Student: The site's only histidine sits in a loop just past the end of a strand. The target is ABC transporter A family member 2, from Pentapetalae, possibly just one domain of it.

Target sequence: MFAFDILWDALSGQEHLHLFASVKGLPPASITSIAEKSLAEVRLTEAAKMRAGSYSGGMKRRLRVAIALIGDPKLVILDEPTTGMDPITRRHVWDIINNAKKGRVIVLTTHSMEEADILSDRIGIMA

Starting minibinder: PPPGIPTFVGPYGGKPLVVSVPVDMPKEEAGDIALTTFRQLFPDHPELEDEMRKEIEKIVDSPDDPDDVVRIFEILMSYIRRAQQ

A model of the two together, with the target as the first chain:
Amino acid sequence: MFAFDILWDALSGQEHLHLFASVKGLPPASITSIAEKSLAEVRLTEAAKMRAGSYSGGMKRRLRVAIALIGDPKLVILDEPTTGMDPITRRHVWDIINNAKKGRVIVLTTHSMEEADILSDRIGIMA
Amino acid sequence: PPPGIPTFVGPYGGKPLVVSVPVDMPKEEAGDIALTTFRQLFPDHPELEDEMRKEIEKIVDSPDDPDDVVRIFEILMSYIRRAQQ
Repeated sequence: MFAFDILWDALSGQEHLHLFASVKGLPPASITSIAEKSLAEVRLTEAAKMRAGSYSGGMKRRLRVAIALIGDPKLVILDEPTTGMDPITRRHVWDIINNAKKGRVIVLTTHSMEEADILSDRIGIMA
Repeated sequence: PPPGIPTFVGPYGGKPLVVSVPVDMPKEEAGDIALTTFRQLFPDHPELEDEMRKEIEKIVDSPDDPDDVVRIFEILMSYIRRAQQ
């Protein structure tokens, strides 16, 4: 299952990850630790219990990256995954995405040619 | 085709589209993944699913091309965009 820009404003980041981990059939005993690790990877640990309706645009994008990756899916679709992030967090998220390429299909859109270049070995450009 | 290197195929809606695939994914498997994904995301669009399947089958049934797998996922993204309208 993929998140296409829809987050539930009333749920916290932690609650989102518990929900999607459950839907993807992850073992119930592991869900809390997996959700915590996923939030830490996108630098949302301190905001984990904050409702997503209060997240900045950059925080919402980080949460969507965490949702997209949880459960080791075969296909990951990311729309503008690092827009609005600070430079340090953006580099960390790029590293996570590059590592996630192993054994799966990653499809993403971006307005950043730097992001496209870093996350791709080849960039296709309209003729 | 570069061995072991993900391929990127042109812009999606005027933005760069990055497609990264496992190095040895068969195009039949890529087609199955794309169709399953579309069906799960848009179960109420059987006409678009059928149209997409036919486009994917043209690639699967043609002689192998290094860009076949990337083209399959480009087709998927095109149909996702159409289904969201």

How do the two meet?

Tutor: The binder's second strand pairs with the target strand leading to that histidine, His111, while binder helices cover neighboring hydrophobic residues. All structures and outcomes here come from computation, and none from measurement. Each mutant of the binder is compared with the incumbent, the best design so far.

Student: What happens with isoleucine in place of Pro16, in the second strand?

Tutor: It is predicted to bind far better and becomes the incumbent. The backbone hydrogen bond to the target's Thr110 and the packing on Met113 persist, while side-chain contact moves from Thr110 to Ala116. Isoleucine probably suits both the strand geometry and that nonpolar helix face better than proline does.

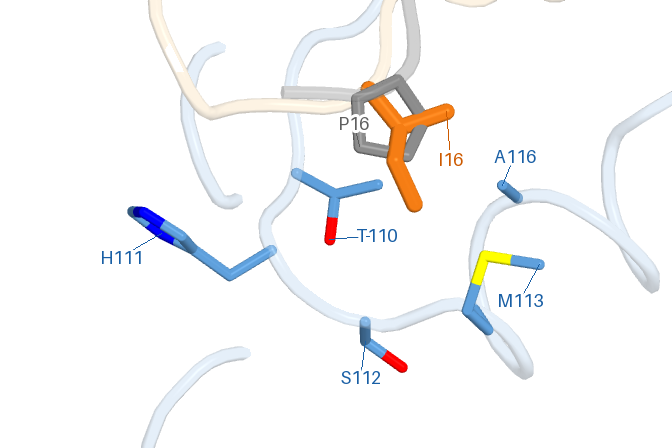
Isoleucine in place of Pro16 near the target's Thr110, Met113 and Ala116, with the old side chain gray, the new orange and target residues blue. Throughout, dashed lines are the polar contacts of just the one model drawn; a bond that most other predictions lack is treated as absent in the text.

Student: And histidine in place of Thr7, asparagine in place of Lys15 and leucine in place of Ile16?

Tutor: This mutant comes out far behind in the prediction. In a shifted pose, first-strand position 7 leaves the target's Ser120, and position 15 exchanges salt bridges with Asp79 and Glu80 for a hydrogen bond to His111. Leucine keeps isoleucine's contacts, so the lost charge is a likelier cause, though it is not isolated.

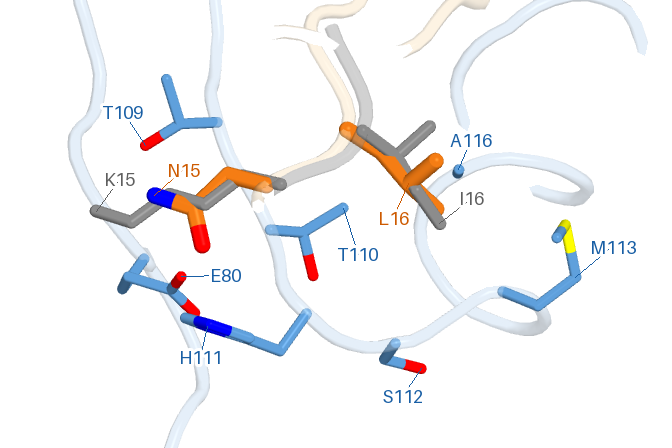
Leucine in place of Ile16 and asparagine in place of Lys15, near the target's Glu80, His111 and Met113.

Student: What about leucine in place of Val18, further along the second strand?

Tutor: It is predicted to be neutral, so the incumbent stays. Leucine keeps the backbone bond to the target's Leu108 and packs on Leu108 and Ala116, but leaves Ser120. The binder's Lys15 also loses its salt bridge to Glu80. Either aliphatic side chain seems to fit.

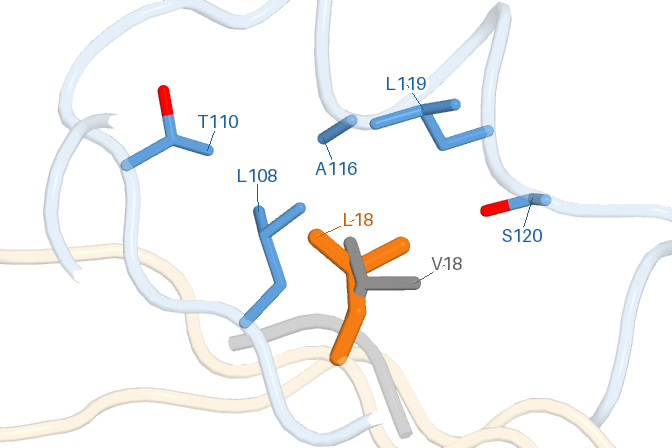
Leucine in place of Val18, beside the target's Leu108, Ala116 and Ser120.

Student: Suppose leucine in place of Val18 comes with arginine in place of Glu51 and glutamate in place of Gln84?

Tutor: That combination is computed to be favorable, and all three mutations carry forward. Leu18 behaves as before, and second-helix position 51 has no stable contact either way. In the third helix, Gln84 only grazes the target, whereas glutamate packs on its Phe2 and hydrogen-bonds to the Ala3 backbone. That may help, but Arg51 could also contribute.

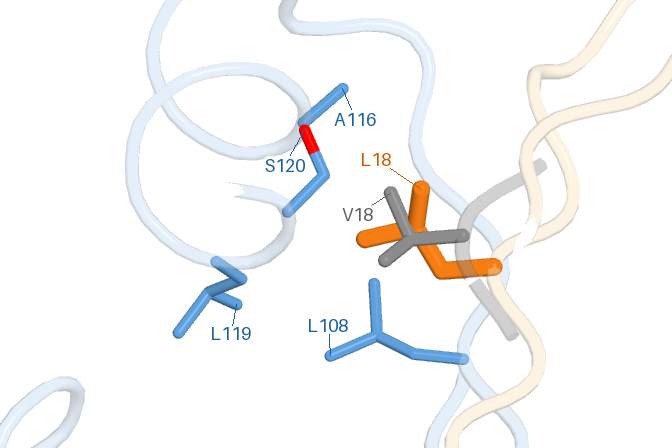
Leucine in place of Val18, with the target's Leu108, Ala116 and Leu119.

Student: How about alanine in place of Pro6, tyrosine in place of Phe8 and tryptophan in place of Ile80?

Tutor: They are predicted to be tolerated, without gain, and are not kept. Loop position 6 stays off the target, first-strand position 8 leaves its Met126, and third-helix position 80 moves from Phe2 to Ile77. The binder's Leu18 loses packing too. The contacts don't explain why so little changes overall.

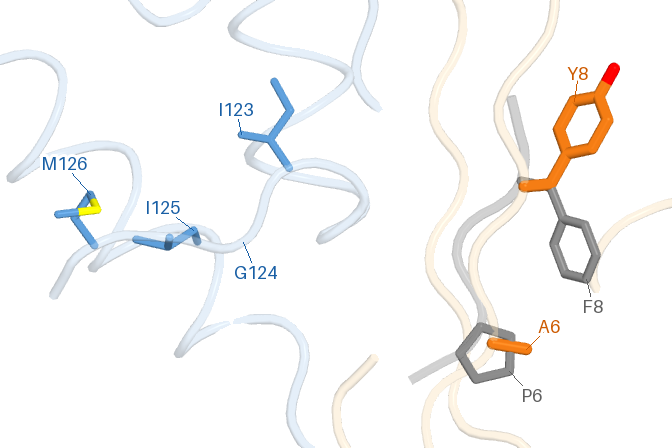
Tyrosine in place of Phe8 and alanine in place of Pro6, near the target's Ile125 and Met126.

Student: What of asparagine in place of Leu18 and leucine in place of Phe73?

Tutor: The pair is predicted to be highly deleterious. Asparagine still contacts the target's Leu108 and swaps packing on Ala116 for a hydrogen bond to its backbone. Third-helix position 73 keeps Val105 but loses Leu75. Burying a polar amide and shrinking a hydrophobic side chain could both be costly.

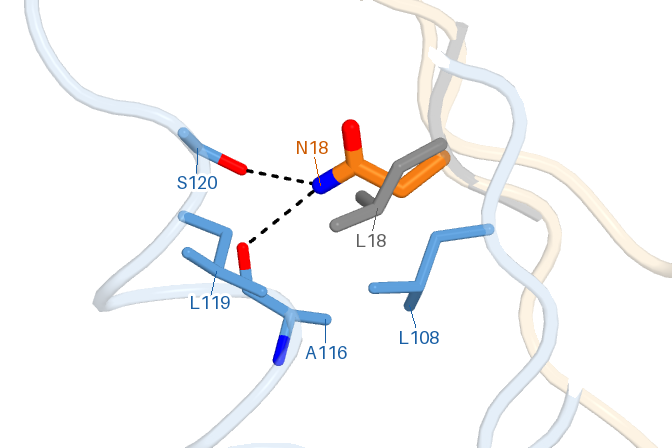
Asparagine in place of Leu18, beside the target's Leu108 and Ala116.

Student: And asparagine in place of Leu17, alone?

Tutor: It is predicted to be severely damaging, and no reliable complex emerges. This second-strand leucine only brushes the target's Val107, Leu108 and Thr109. Its hydrophobic bulk may instead support the binder's own fold and position the pairing strand.

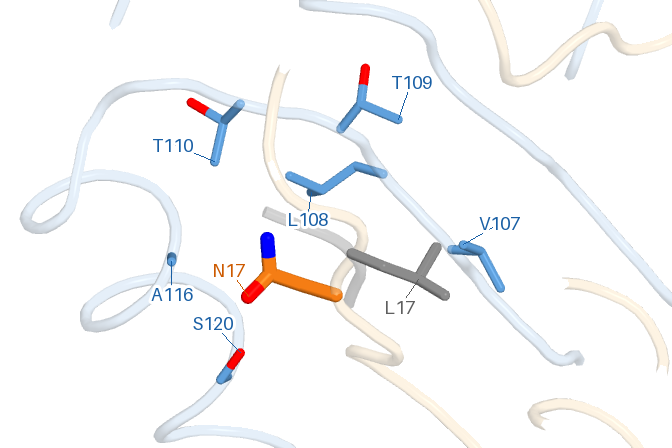
Asparagine in place of Leu17, near the target's Val107, Leu108 and Thr109.

Student: What do alanine in place of Met52 and glutamate in place of Tyr79 do?

Tutor: This mutant comes out ahead in the prediction and takes over as incumbent. Neither position, in the second and third helices respectively, holds a target contact before or after, but the pose shifts. The binder's Lys15 regains its salt bridge to the target's Glu80, Ile33 reaches Val105 and Thr36 reaches Leu75. Meanwhile the binder's Thr37 and Phe73 leave Leu75, and Met77 leaves Ile77. Any benefit appears indirect and cannot be assigned to one mutation.

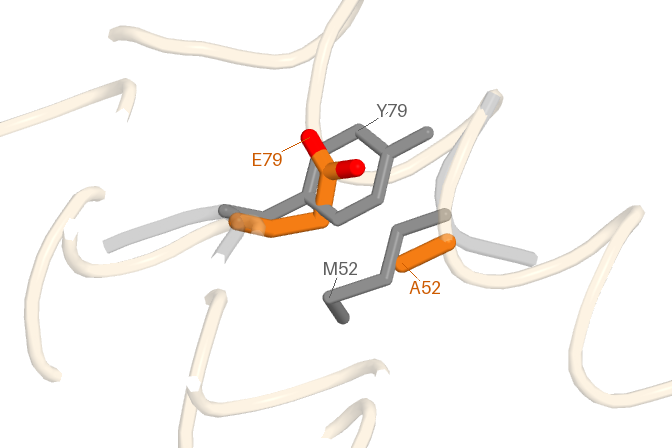
Alanine in place of Met52 and glutamate in place of Tyr79, with the old binder laid onto the new pose and no target residue near enough to draw.

Student: What about isoleucine in place of Thr7, tyrosine in place of Lys15 and methionine in place of Glu29?

Tutor: Together they are computed to be strongly unfavorable, leaving the docking uncertain. In the incumbent, Thr7 rests on the target's Ser120, Lys15 pairs with Asp79 and Glu80, and first-helix Glu29 skims Lys74. Losing lysine's charge is again a suspect, but again position 7 changes too.

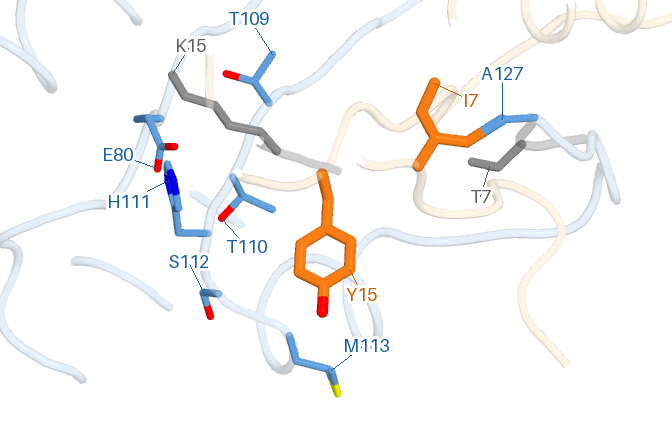
Tyrosine in place of Lys15 and isoleucine in place of Thr7, with the target's Glu80, Thr109 and His111.

Student: And phenylalanine in place of Leu18, leucine in place of Ile33 and arginine in place of Gln40?

Tutor: That mutant is predicted to bind worse. The ring reaches the target's Lys101, Leu108 and Ser120, keeping Leu119 but losing Ala116. In the first helix, position 33 leaves Val105 and position 40 leaves Ile77, although Glu29 gains a salt bridge to Lys74. The lost hydrophobic contacts may outweigh the additions.

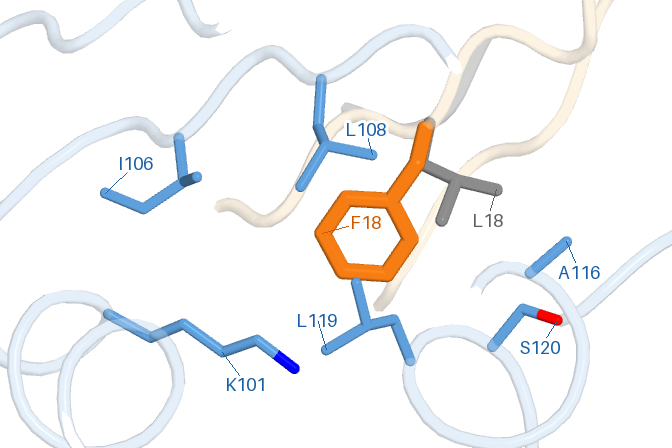
Phenylalanine in place of Leu18, among the target's Lys101, Leu108, Leu119 and Ser120.

Student: How do tyrosine in place of Ile5, tyrosine in place of Thr7 and lysine in place of Ile33 fare?

Tutor: They come out far behind in the prediction. Yet loop position 5 still touches the target's Lys101 and Lys102, position 7 its Ser120, and position 33 its Lys74, Leu75 and Val105. The binder's Leu18 does lose Leu119. The contacts explain little, though a positive charge beside Lys74 and those nonpolar residues is plausibly a poor match.

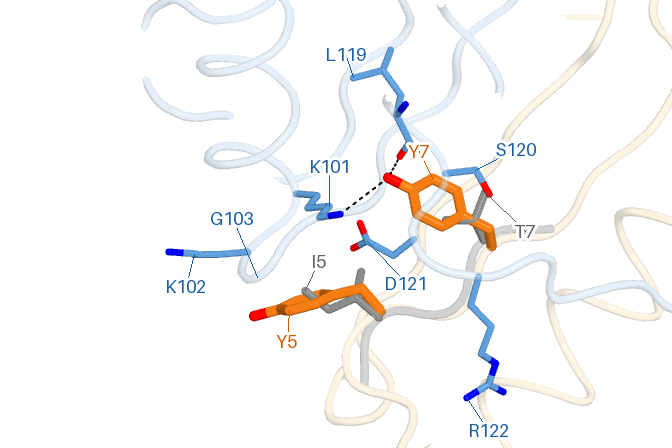
Tyrosine in place of both Thr7 and Ile5, near the target's Lys101, Lys102 and Ser120.

Student: What about isoleucine in place of Val19, in the second strand?

Tutor: It is predicted to be neutral and is not adopted. Both branched side chains pack on the target's Val107, so the extra carbon seems to add little. The binder's Tyr12 loses contact with Thr109.

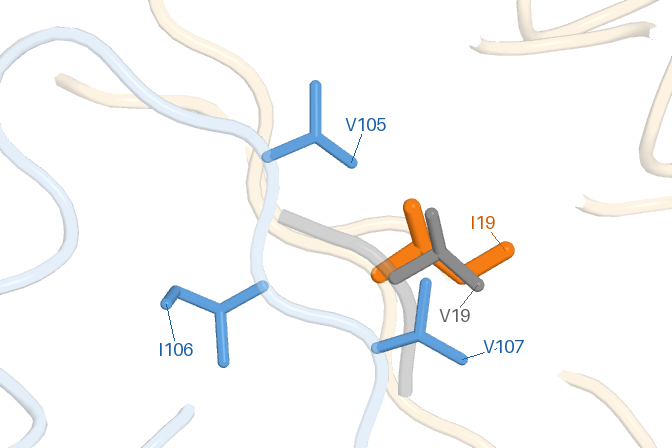
Isoleucine in place of Val19, beside the target's Val107.

Student: And glycine in place of Leu17, phenylalanine in place of Leu18 and arginine in place of Glu29?

Tutor: The set is predicted to be very damaging, with no trustworthy placement on the target. Leu18's packing on the target's Ala116 and Leu119 may be disturbed, and arginine could repel Lys74. Removing Leu17's side chain might suffice, considering the result with asparagine there.

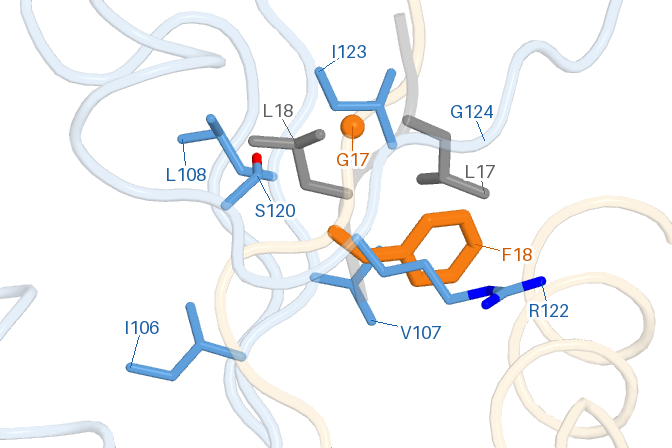
Phenylalanine in place of Leu18 and glycine in place of Leu17, near the target's Val107, Leu108 and Ser120.

Student: What does aspartate in place of Pro1 do?

Tutor: It comes out level in the prediction, so the incumbent stands. The terminal proline has no lasting contact, and aspartate merely grazes the target's Asp121, Arg122 and Ile123, probably too loosely to matter.

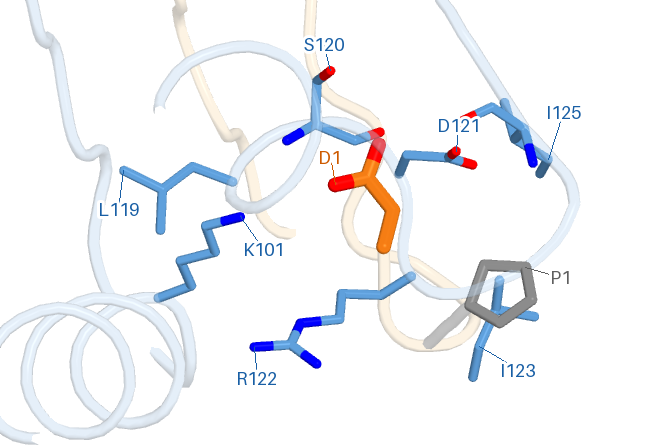
Aspartate in place of Pro1, near the target's Asp121, Arg122 and Ile123.

Student: How about isoleucine in place of Val9 and alanine in place of Val21?

Tutor: The pair is computed to be unfavorable. First-strand position 9 goes from no contact to brushing the target's Ala116 and Ser120. Loop residue Val21 packs on the target's Val105, which alanine hardly reaches. The pose shifts, rearranging the helix contacts and taking the binder's Ile33 off Val105 too. Poorer coverage of that valine may be responsible.

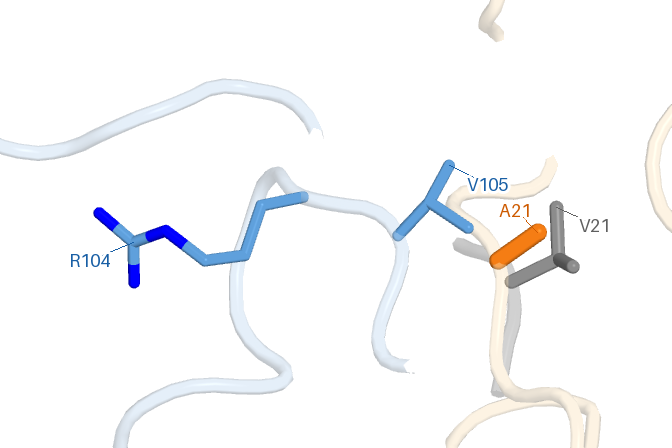
Alanine in place of Val21, beside the target's Arg104 and Val105.

Student: And phenylalanine in place of Leu41, in the first helix?

Tutor: It is predicted to be tolerated, but does not displace the incumbent. The side chain trades the target's Phe2 for Ile77, Val107 and Thr109. The binder's Leu17 packs on Val107 and Thr109, while Tyr12 leaves Thr109. These exchanges apparently balance.

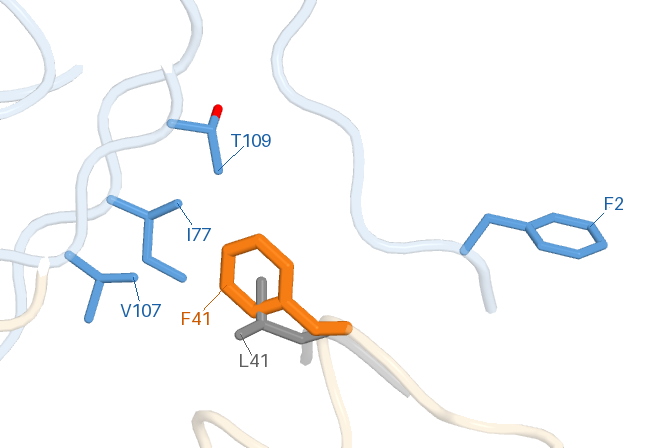
Phenylalanine in place of Leu41, among the target's Phe2, Ile77, Val107 and Thr109.

Student: What of threonine in place of Gly14 and isoleucine in place of Thr37?

Tutor: This mutant is predicted to bind far worse, and its pose cannot be placed with confidence. Loop residue Gly14 lies lightly against the target's His111, and first-helix Thr37 packs on Val107. Threonine might strain a turn that needs glycine, or isoleucine might crowd the interface.

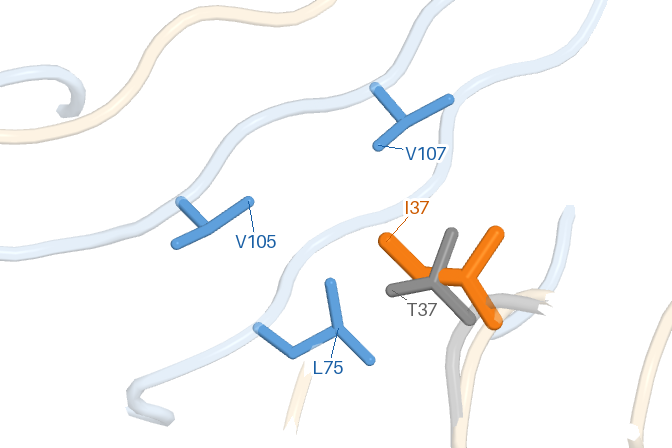
Isoleucine in place of Thr37, near the target's Leu75, Val105 and Val107.

Student: And tryptophan in place of Ser20, glutamate in place of Pro22 and valine in place of Thr36?

Tutor: They are predicted to be strongly deleterious. Second-strand position 20 keeps its contact with the target's Lys101 and its backbone bond to Ile106, adding packing there. Loop position 22 exchanges packing on Gly103 and Arg104 for a hydrogen bond to the Gly103 backbone, and position 36 leaves Leu75. The pose shifts, perhaps to accommodate tryptophan, and the binder's Leu18 and Thr37 lose Leu119 and Val107, respectively.

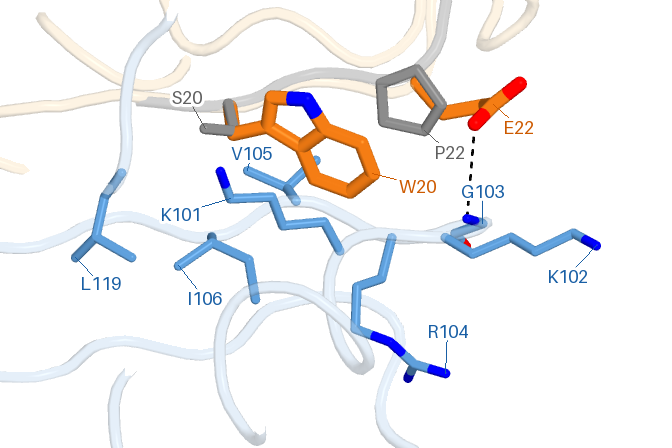
Tryptophan in place of Ser20 and glutamate in place of Pro22, near the target's Lys101, Gly103, Arg104 and Ile106.

Student: Which design is best overall?

Tutor: The one carrying Ile16, Leu18, Arg51, Ala52, Glu79 and Glu84. It is predicted to bind far better than the start, with a confidently modelled interface.

Final sequence: PPPGIPTFVGPYGGKILLVSVPVDMPKEEAGDIALTTFRQLFPDHPELEDRARKEIEKIVDSPDDPDDVVRIFEILMSEIRRAEQ

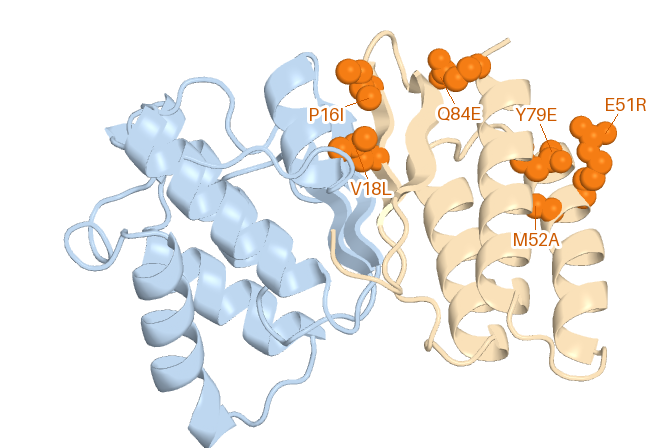
The final complex, with the target pale blue, the binder pale orange and side chains that differ from the start as orange spheres.

Student: So what does this target want from a binder?

Tutor: The predictions favor a strand whose positions 16, 18 and 20 make backbone bonds to the target's Thr110, Leu108 and Ile106. On the binder, they favor isoleucine over proline at 16, leucine at 17, and valine or leucine at 18. Position 19 accepts valine or isoleucine, and 41 leucine or phenylalanine.

Evidence from combined mutations is less certain, but supports keeping Lys15 against the target's Asp79 and Glu80, and hydrophobic residues at 21, 33 and 73 around its Val105. The predictions argue against asparagine at 17 and, more tentatively, against glycine at 17, a polar or aromatic residue at 18, a positive charge at 33, and added bulk at 7, 14, 20 or 37.